Client: The target is the autoproteolytic subunit of translesion error-prone DNA polymerase V: MSFSILGPIAEGGLKLPLCSFRVPAGFPSPAADHIEAHISLDEVLNIRAPHVYLVSIAGESMQGAGIFEGDLAVVDRALEPVHGHIVVALLNNEPVCKRLCLRGKEVILLSENPKYPPRYVLEGDELVIWGVITCSVRSHV

The starting nanobody is: QLQLVESGGGLVQAGGSMRLSCAASRNIQGDINGWHRQAPGKQRELVAKIYFLRTSYADSVKGRFTISRDNTKNTVYLQMNSLKVEDTAVYYCAAENPLLGEKYWGQGTQVTVSS

Computed backbone of the complex, before any changes:
Amino acid sequence: MSFSILGPIAEGGLKLPLCSFRVPAGFPSPAADHIEAHISLDEVLNIRAPHVYLVSIAGESMQGAGIFEGDLAVVDRALEPVHGHIVVALLNNEPVCKRLCLRGKEVILLSENPKYPPRYVLEGDELVIWGVITCSVRSHV
Amino acid sequence: QLQLVESGGGLVQAGGSMRLSCAASRNIQGDINGWHRQAPGKQRELVAKIYFLRTSYADSVKGRFTISRDNTKNTVYLQMNSLKVEDTAVYYCAAENPLLGEKYWGQGTQVTVSS
């Protein structure tokens, strides 16, 4: 199991100041003088719709994409899956989180970790793409 | 929370064609979508399923029936060609999300194939 579904996202996030210049690592700058707008995380993450879910990531197969065990992933169930998207899917009823690779008629599920080989979706396989990961959230505390 | 509404059924002569539609109240591309049928006195049977870029069919309908999906219209279709009397049944569309433990059925549409 590479993820756990936490559920749909509640609406109404708090608006926070958006700074206009980059903050160098190690030294804070006076961010208040550069506030361009106030924006909610709902708007930044585009998470206001009933087709958006949070999932909790398990395992290490997507580390090369910056998605680690314990991360939250925002999953859009209405977004059309295309080549290069990271998807939450069922392959023969097994939940997986992989990068979708479409190459001619081939459908390939790639891990972002060299430890895990590609999984080819063969003619007899039943792949259902549950949703597309649009962003992930990682706690450093 | 998901409604499925079938349409397009009716009476058709053997050898004819008919197209069934299943309109969904929300986007269903992330669900397993399929058509089932139930003839009088028989158990409901799977007719066709649609997956990502793949489809599967019951042996009895292979080559005659085609399932398709239009995600922009939230609609699943079943094109039925070369209809036979034994295709007479109530046809149901289904959407299933095993990750959430959800399964939804339409109310069904009657297809009657006359000789």

Consultant: All structures and binding changes discussed here are computed predictions, not measurements.

Client: Numbering each chain sequentially, the first trial puts aspartate in place of the binder's Asn27, in CDR1. Is the variant predicted to bind less or more avidly?

Consultant: Far less avidly, by the prediction. Asn27 rests against the target's Ala78, whereas the variant has no reliable placement. A negative charge may be unwelcome beside this loop, but that contact alone does not explain the loss.

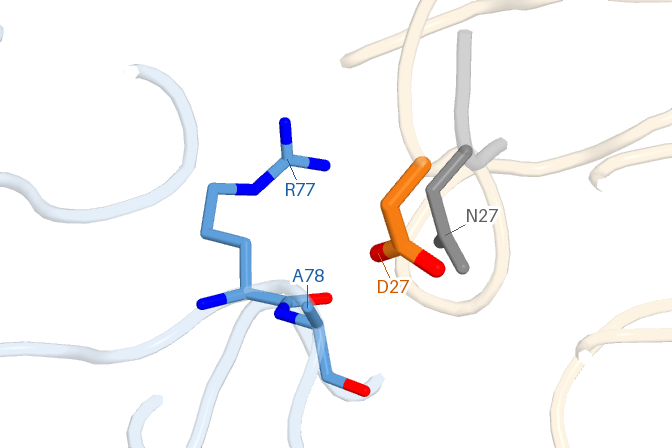
Aspartate in place of Asn27 near Arg77 and Ala78, with the old side chain gray, the new one orange and target residues blue. In every panel, a dashed line is a polar contact in that particular model; the text counts only contacts that most of the models share.

Client: Is predicted binding diminished with threonine in place of Asp31, also in CDR1?

Consultant: Yes, greatly diminished. Asp31 forms a salt bridge with the target's Arg77, which neutral threonine cannot do, and the modelled complex becomes uncertain. The charge pair probably helps anchor CDR1.

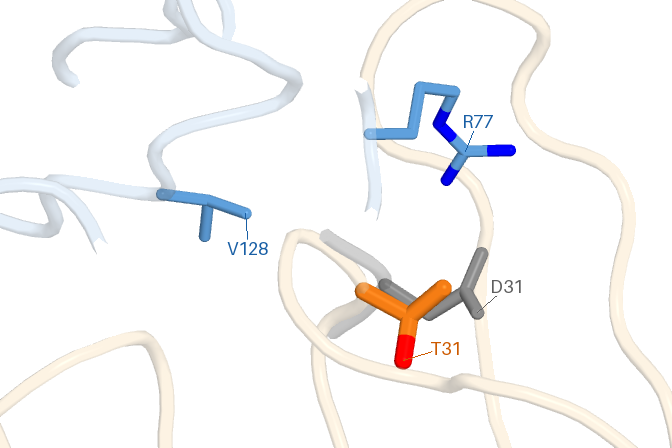
Threonine in place of Asp31, overlaid on the parent's pose, with target Arg77 and Val128.

Client: Can arginine in place of Leu53, in CDR2, be regarded as beneficial for engaging the target?

Consultant: Yes, it is predicted to be beneficial. Leucine only grazes the target's Leu102 and Val107. Arginine lies against both and hydrogen-bonds to the backbone of target Gly104, so its long stem and polar tip both seem useful. Although binder Gln29 loses a hydrogen bond to the target's Arg77 backbone, this variant becomes the parent sequence, on which further edits are made.

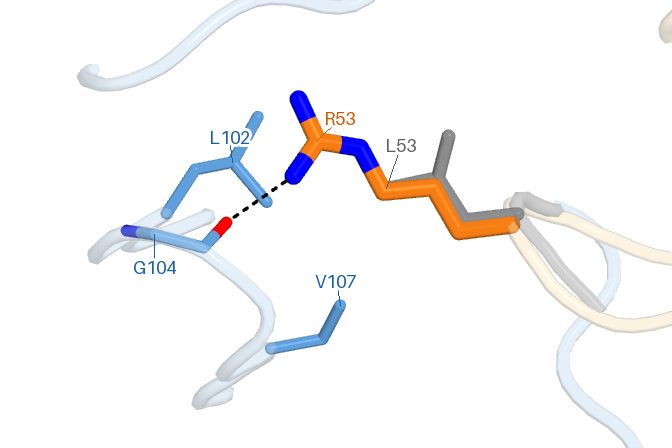
Arginine in place of Leu53, with target Leu102, Gly104 and Val107.

Client: Does tyrosine in place of neighbouring Phe52 improve affinity?

Consultant: No, predicted affinity drops sharply. Phe52 nestles among the target's Pro81, Leu100, Leu102, Val107, Leu127 and Ile129, and shares a backbone hydrogen bond with Leu127. With tyrosine, no convincing arrangement emerges. Burying a hydroxyl among such nonpolar side chains is likely costly.

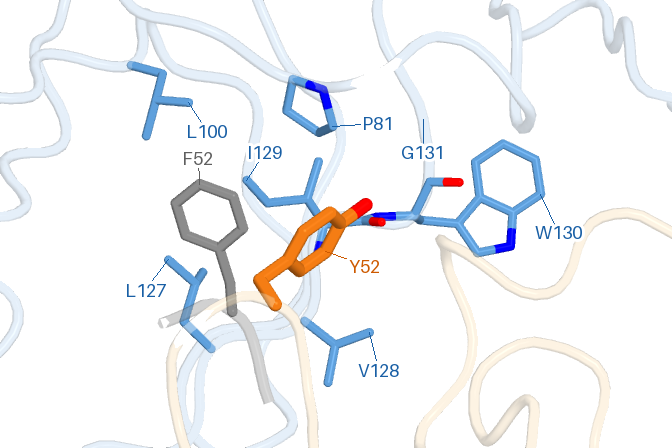
Tyrosine in place of Phe52, overlaid on the parent's pose, with target Pro81, Leu100, Leu127 and Ile129.

Client: With lysine in place of Gly30, in CDR1, does the nanobody bind less or more avidly than the parent sequence?

Consultant: Much less avidly, as modelled. The backbone of Gly30 hydrogen-bonds to the target's Arg77, while the lysine variant cannot be positioned with confidence. Glycine may permit a close approach or a loop shape that a long side chain disrupts.

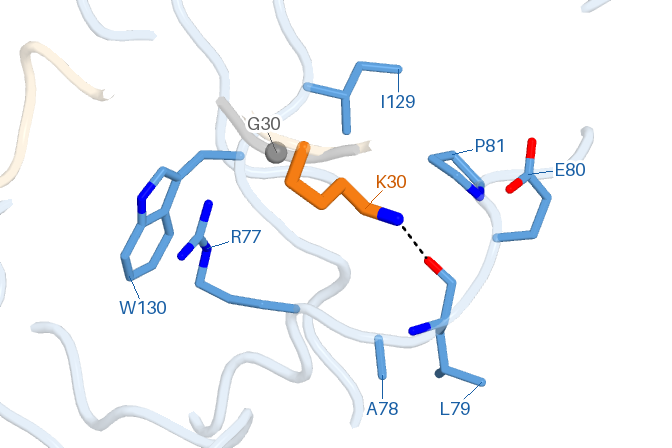
Lysine in place of Gly30, with the target's Arg77 to Pro81 loop, Ile129 and Trp130.

Client: Is binding diminished with tyrosine in place of Pro98, in CDR3?

Consultant: Yes, computed binding is diminished. Either residue sits against the target's Leu90, and binder Gln29 even regains its bond to the target's Arg77 backbone. The contacts do not account for the decline, and proline stays.

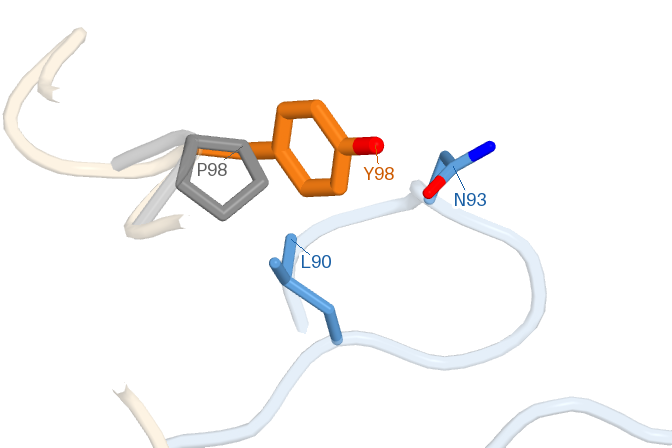
Tyrosine in place of Pro98, with target Leu90 and Asn93.

Client: Back in CDR1, is serine in place of Asp31 beneficial?

Consultant: No, it is predicted to be highly detrimental. The salt bridge to target Arg77 is again removed, leaving no dependable binding geometry. Since small serine fares like branched threonine, the missing charge is a likelier cause than shape.

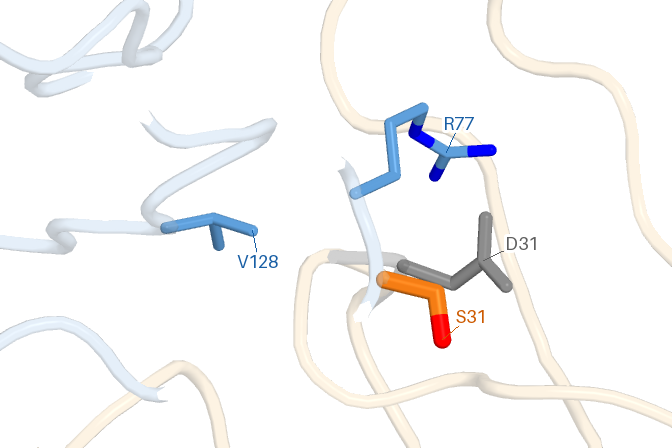
Serine in place of Asp31, overlaid on the parent's pose, with target Arg77 and Val128.

Client: Does aspartate in place of Asn97, in CDR3, improve affinity?

Consultant: Yes, predicted affinity improves. Aspartate keeps the hydrogen bond that asparagine makes to the target's Trp130 and adds a salt bridge to its Arg77. The two side chains are nearly the same size, so the gain probably comes from giving that arginine a second acidic partner. Asp97 joins the parent sequence.

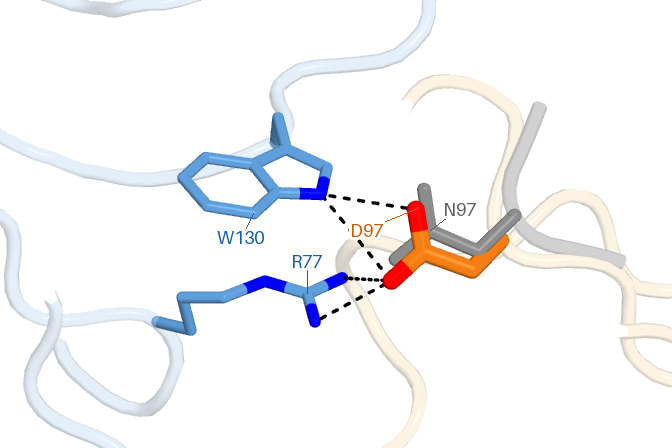
Aspartate in place of Asn97, with target Arg77 and Trp130.

Client: Does tryptophan in place of Arg54, in CDR2, make the nanobody bind less or more avidly?

Consultant: Less avidly, in the prediction. Arg54 forms a salt bridge with the target's Glu123 and a hydrogen bond to its Val121 backbone. Tryptophan trades these for nonpolar contact with target Val107, Val121 and Leu127. Other contacts shift too: binder Lys49 pairs with target Glu126, binder Tyr51 loses its hydrogen bond to that glutamate, and binder Phe52 leaves target Pro81. The new packing apparently does not repay what is lost.

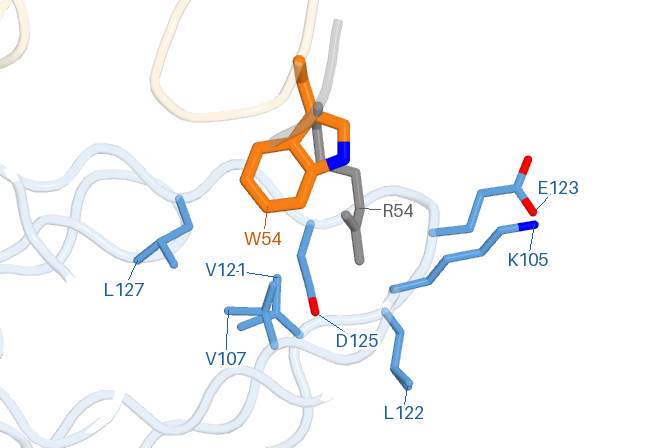
Tryptophan in place of Arg54, with target Val107, Val121, Glu123 and Leu127.

Client: Is binding diminished with histidine in place of Arg54?

Consultant: Yes, predicted binding is severely diminished, and how the variant would sit is unclear. Histidine is shorter and mostly neutral, so it probably cannot reproduce arginine's bonds to target Glu123 and Val121. Both replacements suggest that this acidic loop prefers a long, positive side chain.

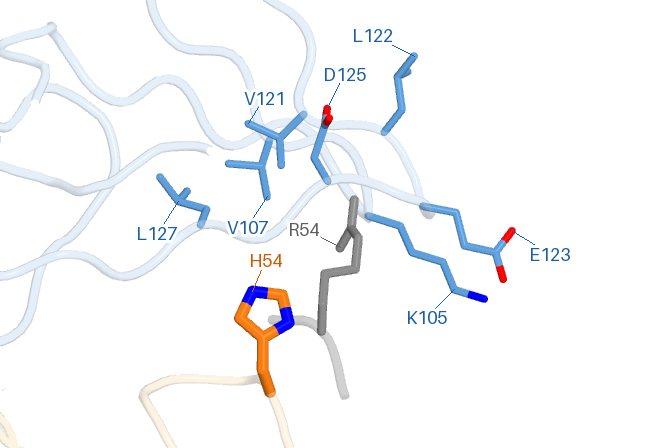
Histidine in place of Arg54, with target Val121, Glu123 and Asp125.

Client: Now that the parent sequence carries Asp97, can tyrosine in place of Pro98 be regarded as beneficial?

Consultant: No, here it is predicted to be inconsequential. Tyrosine keeps proline's contact with the target's Leu90 and also reaches its Asn93, without evident advantage, so proline is retained. The same edit does harm alongside Asn97, which suggests that its effect depends on its neighbours.

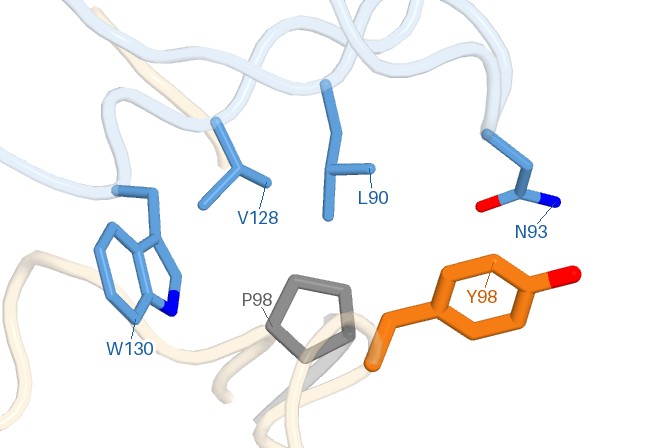
Tyrosine in place of Pro98, with target Leu90, Asn93, Val128 and Trp130.

Client: Does lysine in place of Ser56, in CDR2, improve affinity?

Consultant: Yes, modelled affinity improves. Serine has no consistent contact with the target. Lysine lies along the target's Glu126, forms a salt bridge with it and hydrogen-bonds to its Gly124 backbone. Binder Arg54 also gains a bond to the backbone of target Leu122. Lysine seems to supply the reach and charge this acidic stretch favors, and it is carried forward.

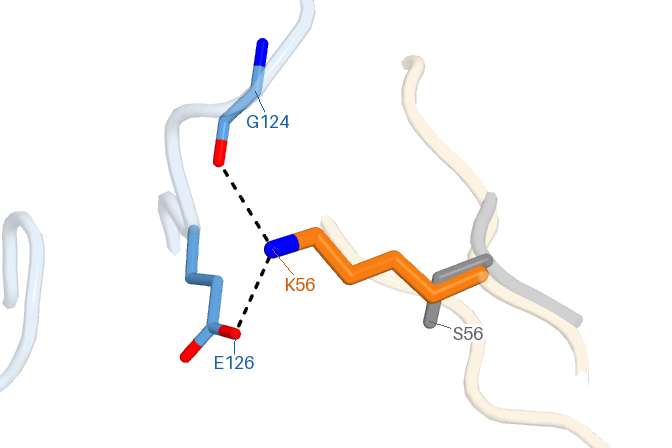
Lysine in place of Ser56, with target Gly124 and Glu126.

Client: With proline in place of Leu99, in CDR3, is binding less or more avid than in the parent sequence?

Consultant: About equally avid, as computed. Leu99 touches the target's Phe3, Ile5, Leu90, Pro95 and Trp130. Proline holds on to Ile5, Leu90 and Trp130, which may be the part of this hydrophobic patch that matters most. The parent sequence keeps leucine.

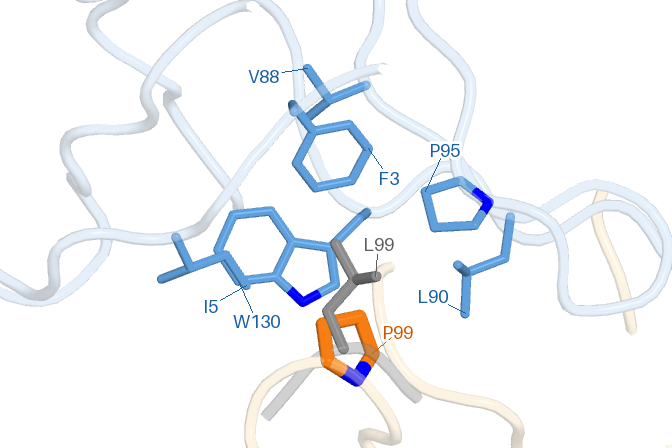
Proline in place of Leu99, with target Phe3, Ile5, Leu90, Pro95 and Trp130.

Client: Is binding diminished with lysine in place of the binder's Asp97?

Consultant: Yes, it is expected to be heavily diminished. Aspartate bonds to both Arg77 and Trp130 of the target, while lysine yields no trustworthy complex. Repulsion from Arg77 is a plausible cause, and it fits the order at this position: negative aspartate, then neutral asparagine, then positive lysine.

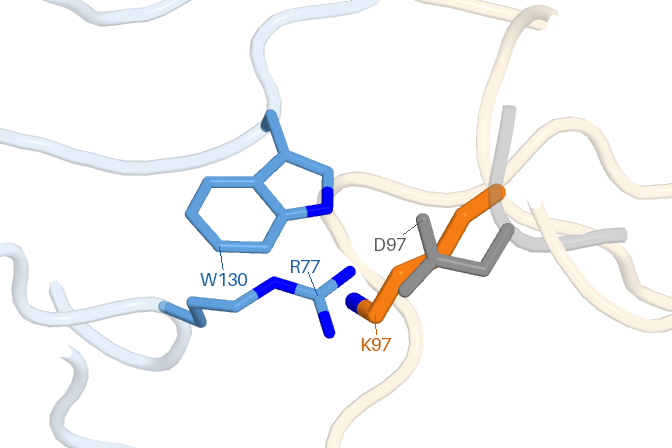
Lysine in place of Asp97, overlaid on the parent's pose, with target Arg77 and Trp130.

Client: Is asparagine in place of Gly30, in CDR1, beneficial for engagement?

Consultant: No, the prediction is that it is detrimental. Asparagine keeps the backbone bond to target Arg77, adds hydrogen bonds to the target's backbone at Arg77 and Leu79, and touches its Pro81. Yet despite these and some gains elsewhere, the binder's Tyr51, Phe52 and Arg54 lose hydrogen bonds to target Glu126, Leu127 and Val121, respectively. Taken with the lysine result, this suggests that a side chain here disturbs how the nanobody sits.

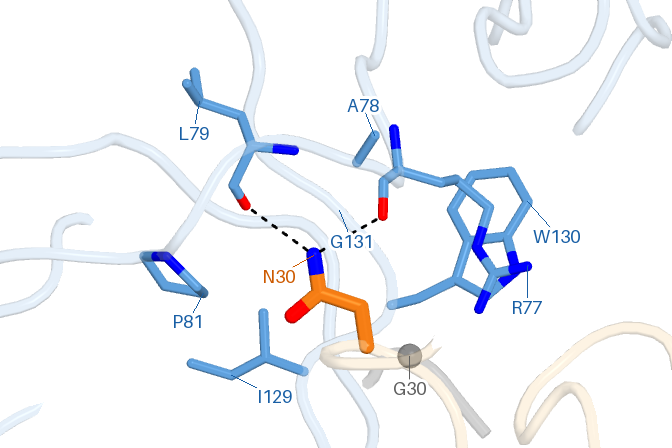
Asparagine in place of Gly30, with target Arg77, Leu79 and Pro81.

Client: Does glutamate in place of Pro98, in CDR3, improve affinity?

Consultant: No, predicted affinity drops steeply. Proline's contact with target Leu90 disappears, and the new carboxylate lies near target Glu126. Binder Tyr51 also loses its hydrogen bond to Glu126 and its contacts with target Leu127 and Val128. Charge repulsion could explain why glutamate does more harm here than tyrosine.

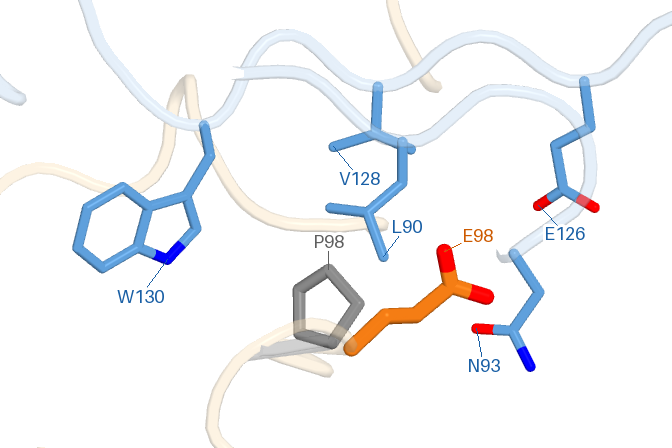
Glutamate in place of Pro98, with target Leu90, Glu126 and Val128.

Client: Which design ranks best overall?

Consultant: The one with arginine in place of Leu53, lysine in place of Ser56 and aspartate in place of Asn97. It is predicted to bind far better than the starting nanobody, with a confidently modelled interface. Its sequence is: QLQLVESGGGLVQAGGSMRLSCAASRNIQGDINGWHRQAPGKQRELVAKIYFRRTKYADSVKGRFTISRDNTKNTVYLQMNSLKVEDTAVYYCAAEDPLLGEKYWGQGTQVTVSS

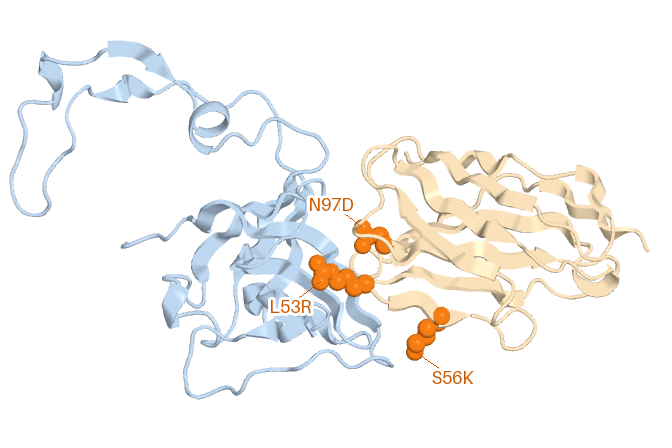
The whole final complex, with the target pale blue, the binder pale orange and side chains that differ from the start as orange spheres.

Client: What does this target want from a binder?

Consultant: The predictions favor hydrophobic contacts flanked by matched charges. The binder's Phe52 fills the nonpolar site around target Leu100, Leu127 and Ile129, with binder Tyr51 bonding to target Glu126 alongside. In CDR3, Pro98, Leu99 and Leu100 cover the target's Ile5, Leu90 and Trp130, and proline is tolerated at position 99.

Around these patches, they favor aspartates at binder positions 31 and 97 for the target's Arg77, and long, positive side chains at 54 and 56 for its Glu123 and Glu126. Arginine at 53 offers both packing and a hydrogen bond to the target's backbone.

They disfavor a hydroxyl on the ring at binder position 52, replacing glycine at 30, removing the charge at 31 or 54, lysine at 97, and acidic residues at 27 or 98. Extra contacts at one position are no advantage in these predictions when they come at the expense of the hydrogen bonds made by CDR2.